User: The target is a Trm112 family protein from Ectothiorhodospiraceae.

Target sequence: MDVDPKLLEILVCPLTTVSVRALDEARLLRLNRAIARRELRYHDGSVVEVPLDEALTTTDGRIVYRIDDGIPIMLIERAIPTEYMDNWW

Starting binder: SKRGKKIWKRWKKYFIKQGFTKEELDELATLSADDMAKKIKEKMGDRIINQAPAIAEYIQEVLNQ

Modelled complex:
């Protein structure tokens, strides 16, 4: 993972203020499969079109944020809710 | 440091995508963490919400490596 662990310790979800942690590889794969089917949406309603290389999740598993080039994209409009993923958390 | 410069390069690319100019980023790199957080919040507003202080603190540490 390219993200500095110190940054993970201080970041919180901008939408819910819940702490974040690295998303596991198995769940990342499931999101990328949903992305390929155009079934994953950002909080602003737009379709996620680019696969995730790495991601963070809230510790309750409800929201995912993509990491691009080691930068966590911690923007409210770019939150990825997981509520439609079956047997997710 | 070389590692800190690489990290700052990546953050600059991200901030340019968010609407910062090169001049704004050169200024940003000279600010205290508190002033940096204010500038980030001014530019990005509620999109980033409570993350501006955390990001500024991290960037300040990166720049001082």
């Amino acid at each position: 993972m390219d993200v500095d662990p110190k940054l993970l310790e201080i970041l919180v979800c901008p939408l819910t203020t819940v702490s974040v942690r690295a998303l596991d590889e198995a769940r990342l794969l499931r999101l990328n499969r949903a992305i390929a089917r155009r079934e994953l949406r950002y909080h602003d309603g737009s379709v996620v079109e680019v696969p995730l290389d790495e991601a963070l999740t809230t510790t309750d598993g409800r929201i995912v944020y993509r990491i691009d080039d080691g930068i966590p994209i911690m923007l409210i409009e770019r939150a990825i809710p997981t509520e439609y993923m079956d047997n997710w958390w | 440091s070389k590692r800190g410069k690489k990290i700052w390069k990546r953050w600059k690319k991200y901030f340019i995508k968010q609407g910062f100019t090169k001049e704004e980023l050169d200024e940003l790199a000279t600010l205290s963490a508190d002033d940096m957080a204010k500038k980030i919040k001014e530019k990005m507003g509620d999109r980033i919400i409570n993350q501006a202080p955390a990001i500024a603190e991290y960037i300040q540490e990166v720049l001082n490596q």

All structures and outcomes discussed here are computed predictions, plausible but not verified by measurement. What happens in the first step, I49M with Q51Y in the binder?

Reply: The modelled interface deteriorates. In the starting binder's fourth helix, Ile49 rests against target Ile76, while Gln51 lies against target Val12 and hydrogen-bonds to its backbone. With methionine and tyrosine there, the binder has no reliable placement. The tyrosine ring may be too bulky for this target loop, but either change could be responsible, and neither is kept.

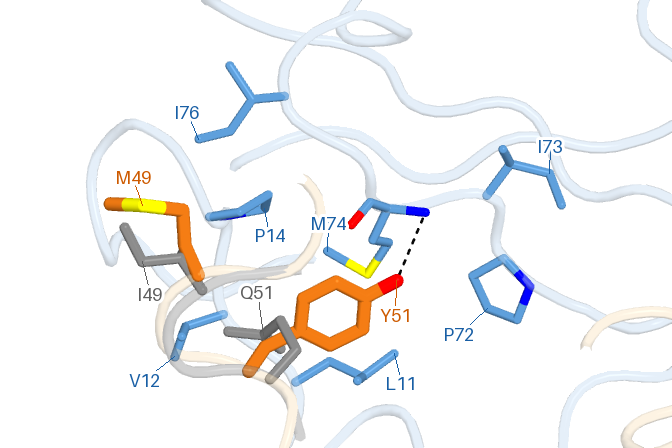
Q51Y and I49M near target Val12, Pro14, Met74 and Ile76, with old side chains in gray, new ones in orange and target residues in blue. In every panel, a dashed line is a polar contact in that particular model; the text counts only contacts that most of the models share.

User: What about W11I with M44W?

Reply: The modelled interface deteriorates sharply. Trp11, in the binder's first helix, sits against target Ile71, and Met44, in the third, only grazes target Leu75. The variant has no dependable docked position. Losing the broad indole surface is a plausible cause, although the new tryptophan could also crowd its surroundings.

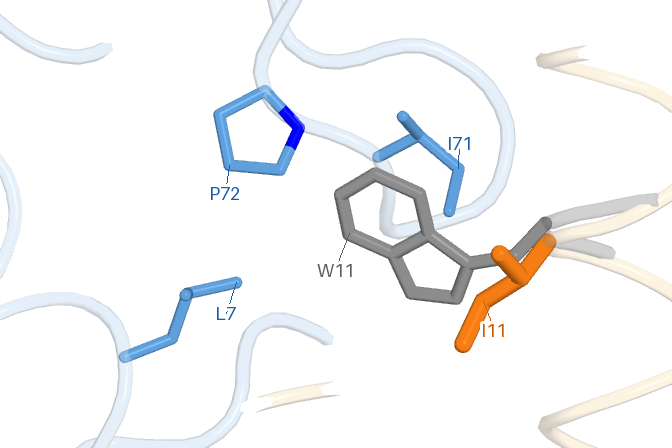
W11I laid onto the earlier pose, beside target Leu7, Ile71 and Pro72.

User: How does R10F fare by itself?

Reply: It makes the modelled interface deteriorate severely. Binder Arg10, in the first helix, lightly brushes target Asp2, Asp69 and Ile71, and with phenylalanine no convincing complex emerges. A positive charge near those aspartates may matter more than such faint contacts suggest.

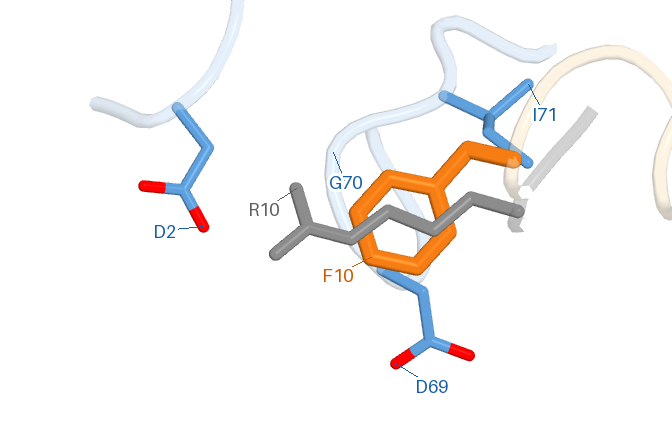
R10F with target Asp2, Asp69, Gly70 and Ile71.

User: And M44I together with E61I?

Reply: The modelled interface deteriorates. Binder Met44 just reaches target Leu75, and Glu61, in the fourth helix, just reaches target Lys6. With two isoleucines, the binder's position becomes uncertain. Removing a negative charge near the lysine could contribute, but these marginal contacts explain little.

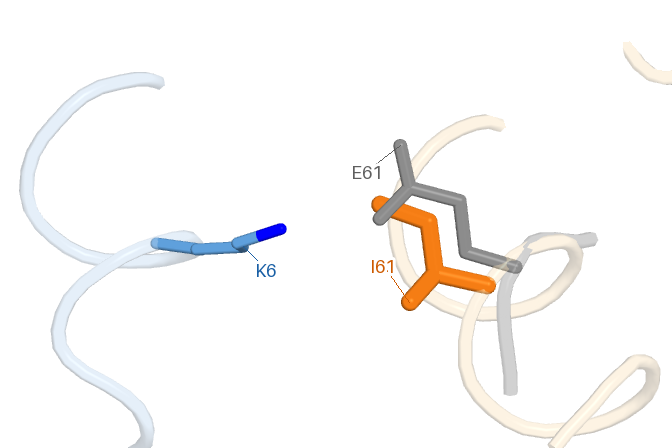
E61I beside target Lys6.

User: The next step pairs Y58P with E61M. What follows?

Reply: The modelled interface deteriorates greatly. Tyr58, in the binder's fourth helix, lies against target Asp4 and Leu7, with binder Glu61 at the edge near target Lys6. The variant cannot be placed reliably. Proline removes the aromatic ring and probably disturbs the middle of the helix, though its effect cannot be separated from the methionine's.

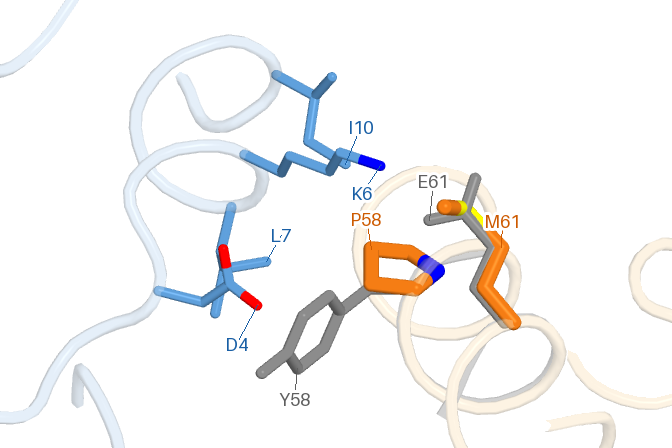
Y58P and E61M laid onto the earlier pose, near target Asp4, Lys6, Leu7 and Ile10.

User: What do D46N and I55M do?

Reply: Here the modelled interface deteriorates. In the binder loop before the fourth helix, Asn46 skims target Ile76 just as Asp46 does. Within that helix, Met55 trades Ile55's faint contact with target Leu11 for one with target Met74. These small differences offer no clear explanation.

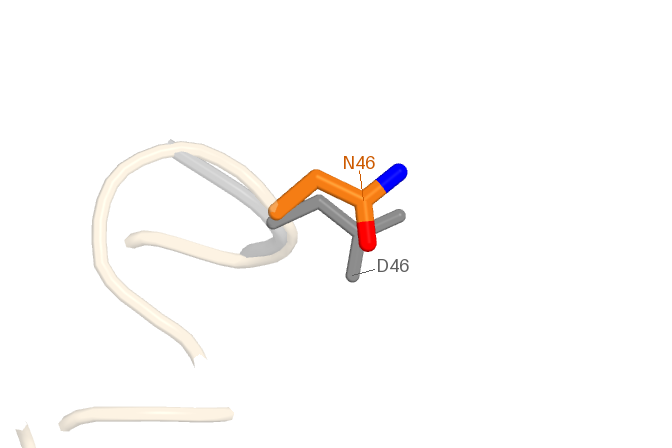
D46N, with no target residue near enough to be drawn.

User: What about Y58K alone?

Reply: The modelled interface deteriorates markedly, so the starting binder remains the best design so far. Lysine replaces the ring lying against target Asp4 and Leu7, and no trustworthy pose remains. Since lysine suits helices and could in principle pair with the aspartate, the result suggests that this site depends on the tyrosine's broad, flat surface.

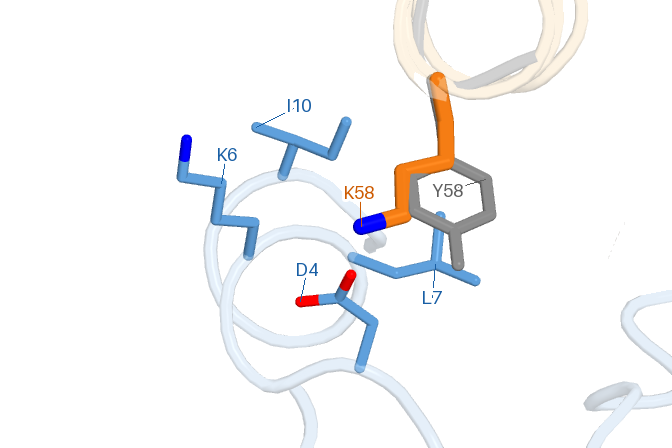
Y58K laid onto the earlier pose, near target Asp4, Lys6, Leu7 and Ile10.

User: How about Y14F with Q51N?

Reply: The modelled interface improves greatly, and both changes carry forward. In the binder's first helix, Phe14 keeps the tyrosine's contacts with target Ile71 and Ile73 and adds Leu75. Dropping the hydroxyl plausibly suits this nonpolar stretch. Binder Asn51 retains the contact and backbone hydrogen bond with target Val12 and also meets target Leu11, perhaps because a shorter side chain allows a closer fit. Neither change can be credited alone.

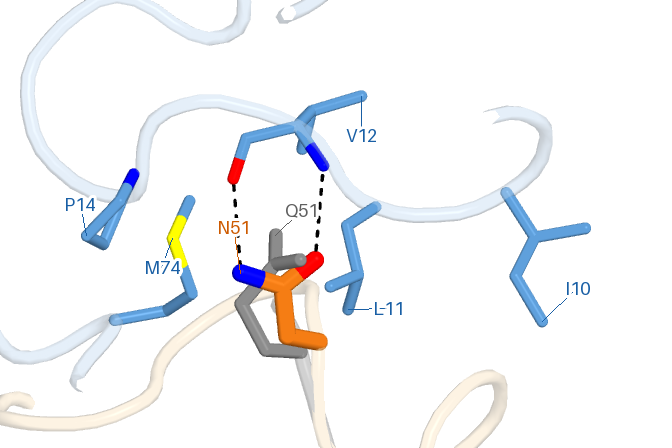
Q51N among target Ile10, Leu11, Val12, Pro14 and Met74.

User: On that design, what comes of I49V and E57K?

Reply: The modelled interface improves, making this the best design so far. Both positions are in the binder's fourth helix. The smaller Val49 gives up Ile49's contact with target Ile76, and neither Glu57 nor Lys57 touches the target consistently in this step. The contacts therefore do not explain the gain, although a more positive binder might suit the acidic residues around the site.

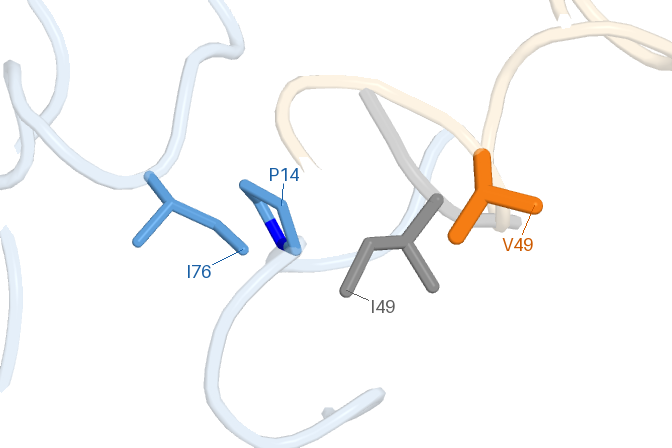
I49V near target Pro14 and Ile76.

User: What does N50D do?

Reply: The modelled interface is essentially unchanged, and Asn50 stays. At this position in the binder's fourth helix, asparagine and aspartate both only graze target Val12 and Thr17. Their similar shapes and loose contact may be why the added charge makes little difference.

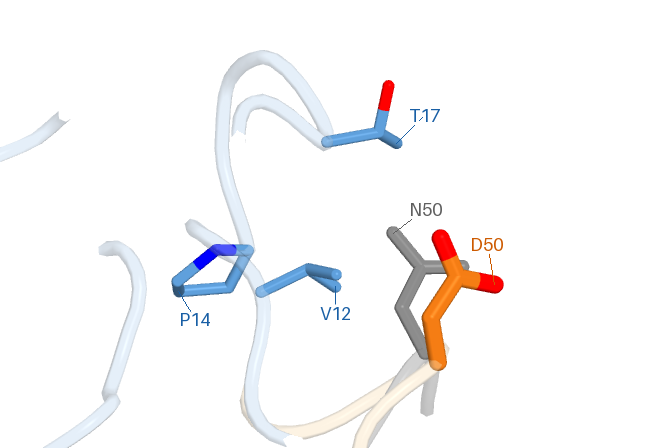
N50D beside target Val12, Pro14 and Thr17.

User: And R47K?

Reply: With this change the modelled interface deteriorates. Arg47, in the binder's loop, lies along target Leu75 and Glu77, forms a salt bridge with Glu77 and shares a backbone-to-backbone hydrogen bond with target Ile76. Lysine keeps the Glu77 interactions but loses the others. Charge alone seems insufficient, and arginine's longer, flat-ended side chain may help seat the loop.

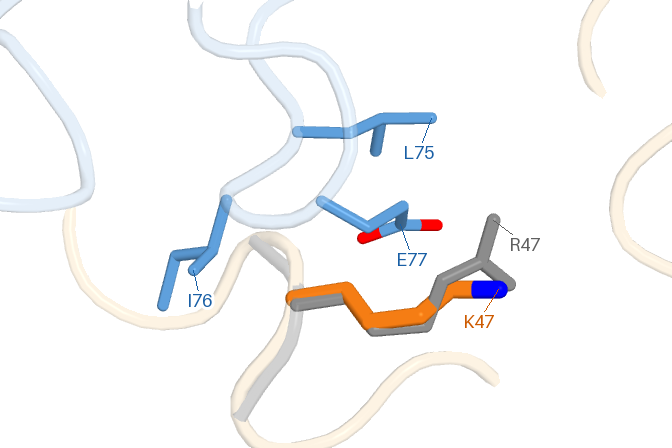
R47K with target Leu75, Ile76 and Glu77.

User: What if F14I is combined with N50D?

Reply: The modelled interface deteriorates sharply. Binder Ile14 still meets target Ile71 and Ile73 but no longer reaches Leu75, and binder Trp11 loses a contact it has with target Pro72 in the best design so far. Binder Asp50 again just brushes target Val12 and Thr17. Because N50D alone is neutral, F14I is the likely cause, with the short, branched side chain apparently unable to span the patch.

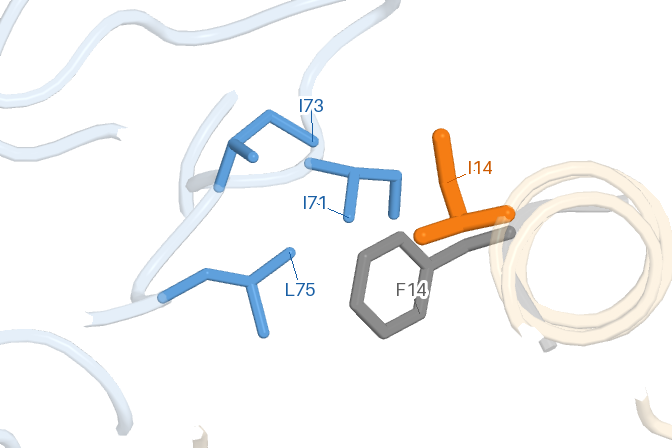
F14I against target Ile71, Ile73 and Leu75.

User: How do F14M and Y58F fare together?

Reply: They cause a large deterioration of the modelled interface. Binder Met14 holds on to target Ile71 but loses Ile73 and Leu75. Binder Phe58 still rests against target Asp4 and Leu7, but lacks the hydrogen bond that Tyr58 makes to Asp4 in the best design so far. Both the reduced nonpolar coverage and the missing hydroxyl could contribute.

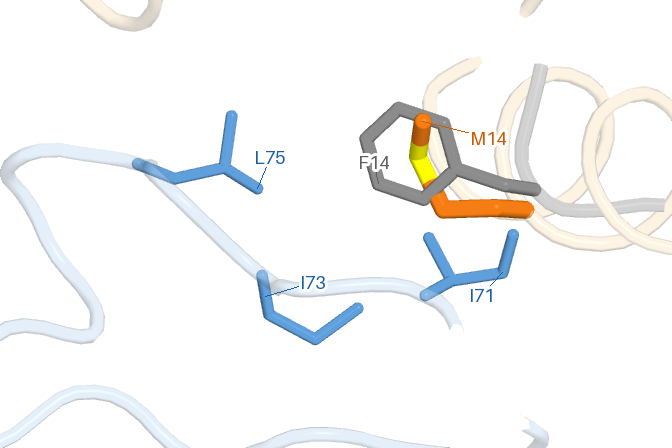
F14M against target Ile71, Ile73 and Leu75.

User: And R47K paired with Y58F?

Reply: The modelled interface deteriorates heavily. This time binder Lys47 keeps only the backbone hydrogen bond with target Ile76, losing the salt bridge and the contacts with target Leu75 and Glu77. Binder Phe58 again touches target Asp4 and Leu7 without a hydrogen bond. The setback exceeds that of R47K alone, which suggests that the tyrosine's hydroxyl is useful.

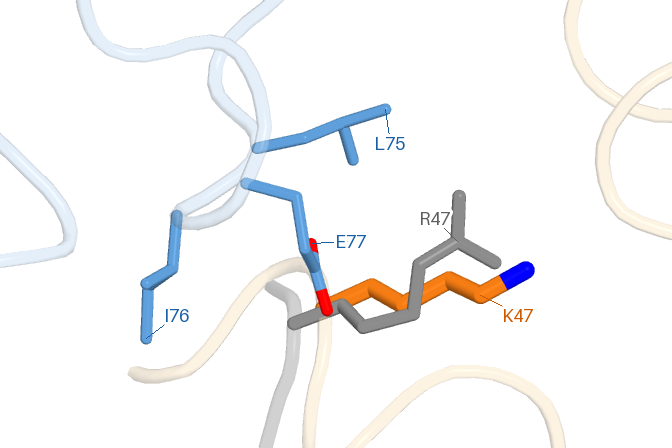
R47K beside target Leu75, Ile76 and Glu77.

User: What is the effect of R10Y with E61A?

Reply: The modelled interface deteriorates, and neither change is kept. In the best design so far, binder Arg10 sits against target Asp69 and Ile71, and tyrosine does likewise. Binder Ala61 loses the glutamate's slight contact with target Lys6. Each change removes a charge near an opposite one on the target, so weaker electrostatic attraction is a reasonable guess.

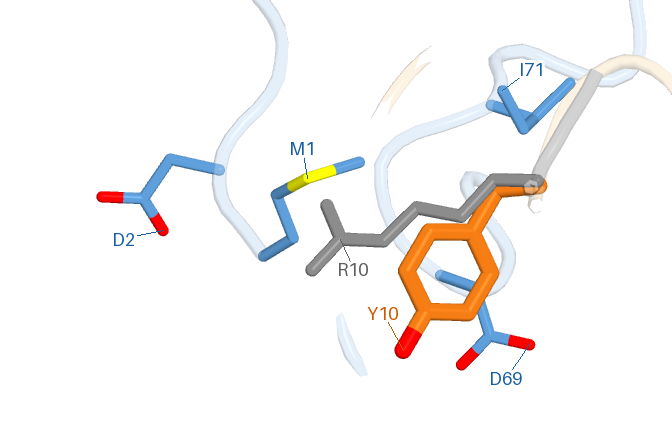
R10Y near target Met1, Asp2, Asp69 and Ile71.

User: What happens with N51P?

Reply: The modelled interface improves substantially, giving a new best design so far. Binder Asn51 touches target Leu11 and Val12 and hydrogen-bonds to the Val12 backbone, whereas Pro51 nestles against target Pro14 and Met74. Next door, binder Asn50 now meets target Pro14 and Thr17 and hydrogen-bonds to the Pro14 backbone. Proline is often well tolerated near the start of a helix, as here. Its compact, rigid ring probably fits the nonpolar surface while positioning its neighbor.

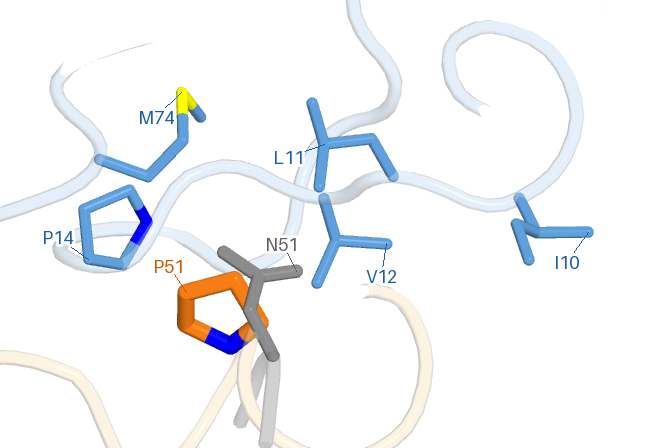
N51P among target Ile10, Leu11, Val12, Pro14 and Met74.

User: From there, what about R10A with W11R?

Reply: The modelled interface deteriorates drastically. Binder Arg10 lies against target Asp69 and Ile71, and binder Trp11 against target Ile71 and Pro72. After the changes, no credible docked arrangement remains. An arginine one position along apparently cannot make up for losing both the original charge placement and the aromatic surface.

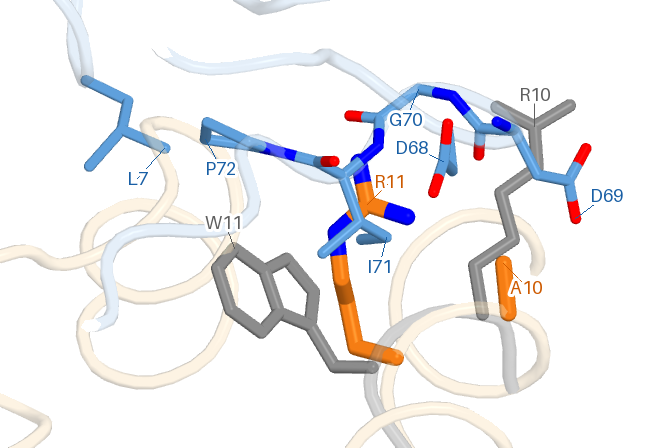
W11R and R10A laid onto the earlier pose, near target Leu7, Asp69, Ile71 and Pro72.

User: What do N50M and K57S do?

Reply: The modelled interface deteriorates strongly, and both are dropped. Binder Met50 turns to target Leu11 and Met74, giving up the asparagine's hydrogen bond and its contacts with target Pro14 and Thr17. Binder Ser57 loses the contact that Lys57 now has with target Ile10.

The whole binder also shifts. Its Val49 gains contacts with target Tyr65 and Met74, including a backbone hydrogen bond to the latter, but its Trp11 leaves target Pro72 and its Arg47 no longer lies along target Leu75 and Glu77. The methionine may draw the binder into a less favorable position, though this step does not isolate it.

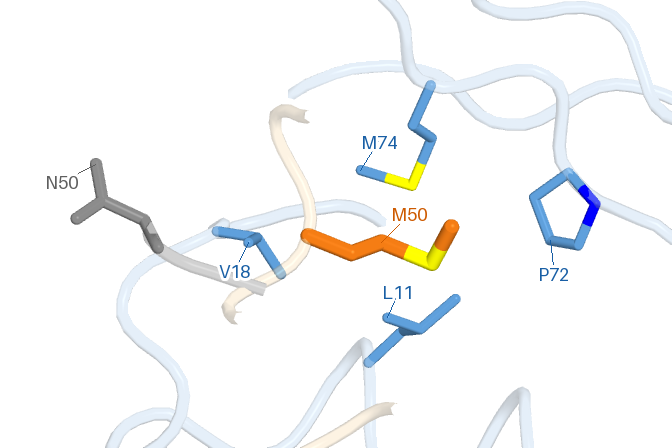
N50M with the old binder laid onto the new pose, near target Leu11, Val18, Pro72 and Met74.

User: Which design is best overall?

Reply: It is the one carrying Y14F, I49V, Q51P and E57K relative to the start, with Pro51 reached by way of asparagine. Its modelled interface is greatly improved and confidently predicted.

Final binder: SKRGKKIWKRWKKFFIKQGFTKEELDELATLSADDMAKKIKEKMGDRIVNPAPAIAKYIQEVLNQ

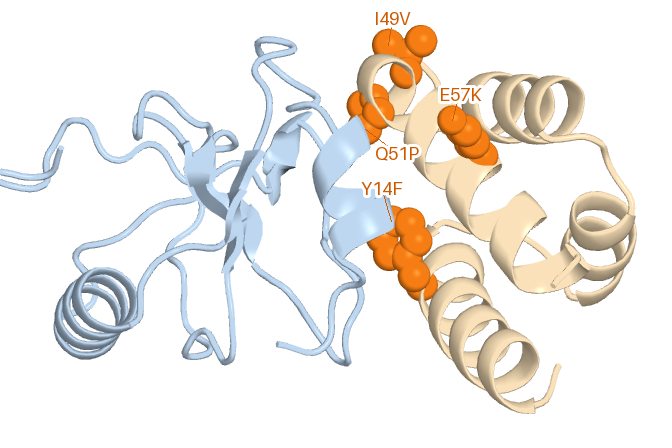
The final complex, with the target in pale blue, the binder in pale orange and side chains that differ from the start as orange spheres.

User: What does this target want from a binder?

Reply: The predictions favor aromatic side chains over the target's nonpolar loop, with binder Trp11 on target Ile71 and Pro72, and binder Phe14 across target Ile71, Ile73 and Leu75. They favor arginines at that loop's acidic ends: binder Arg10 by target Asp69, and binder Arg47 by target Glu77, with its backbone bonded to target Ile76.

Along the binder's fourth helix, they favor nonpolar Ile48 against target Leu75, a small hydrogen-bonding Asn50 at the backbone of target Pro14, and compact Pro51 against target Pro14 and Met74. Further along, binder Ala54 and Lys57 cover target Ile10, while binder Tyr58 offers a ring to target Leu7 and a hydroxyl to target Asp4.

They disfavor, in the binder, aromatics in place of Arg10, lysine at 47 or 58, and isoleucine or methionine at 14, as well as replacing Trp11 or putting methionine at 50. Several of these warnings come from paired changes and are correspondingly less certain.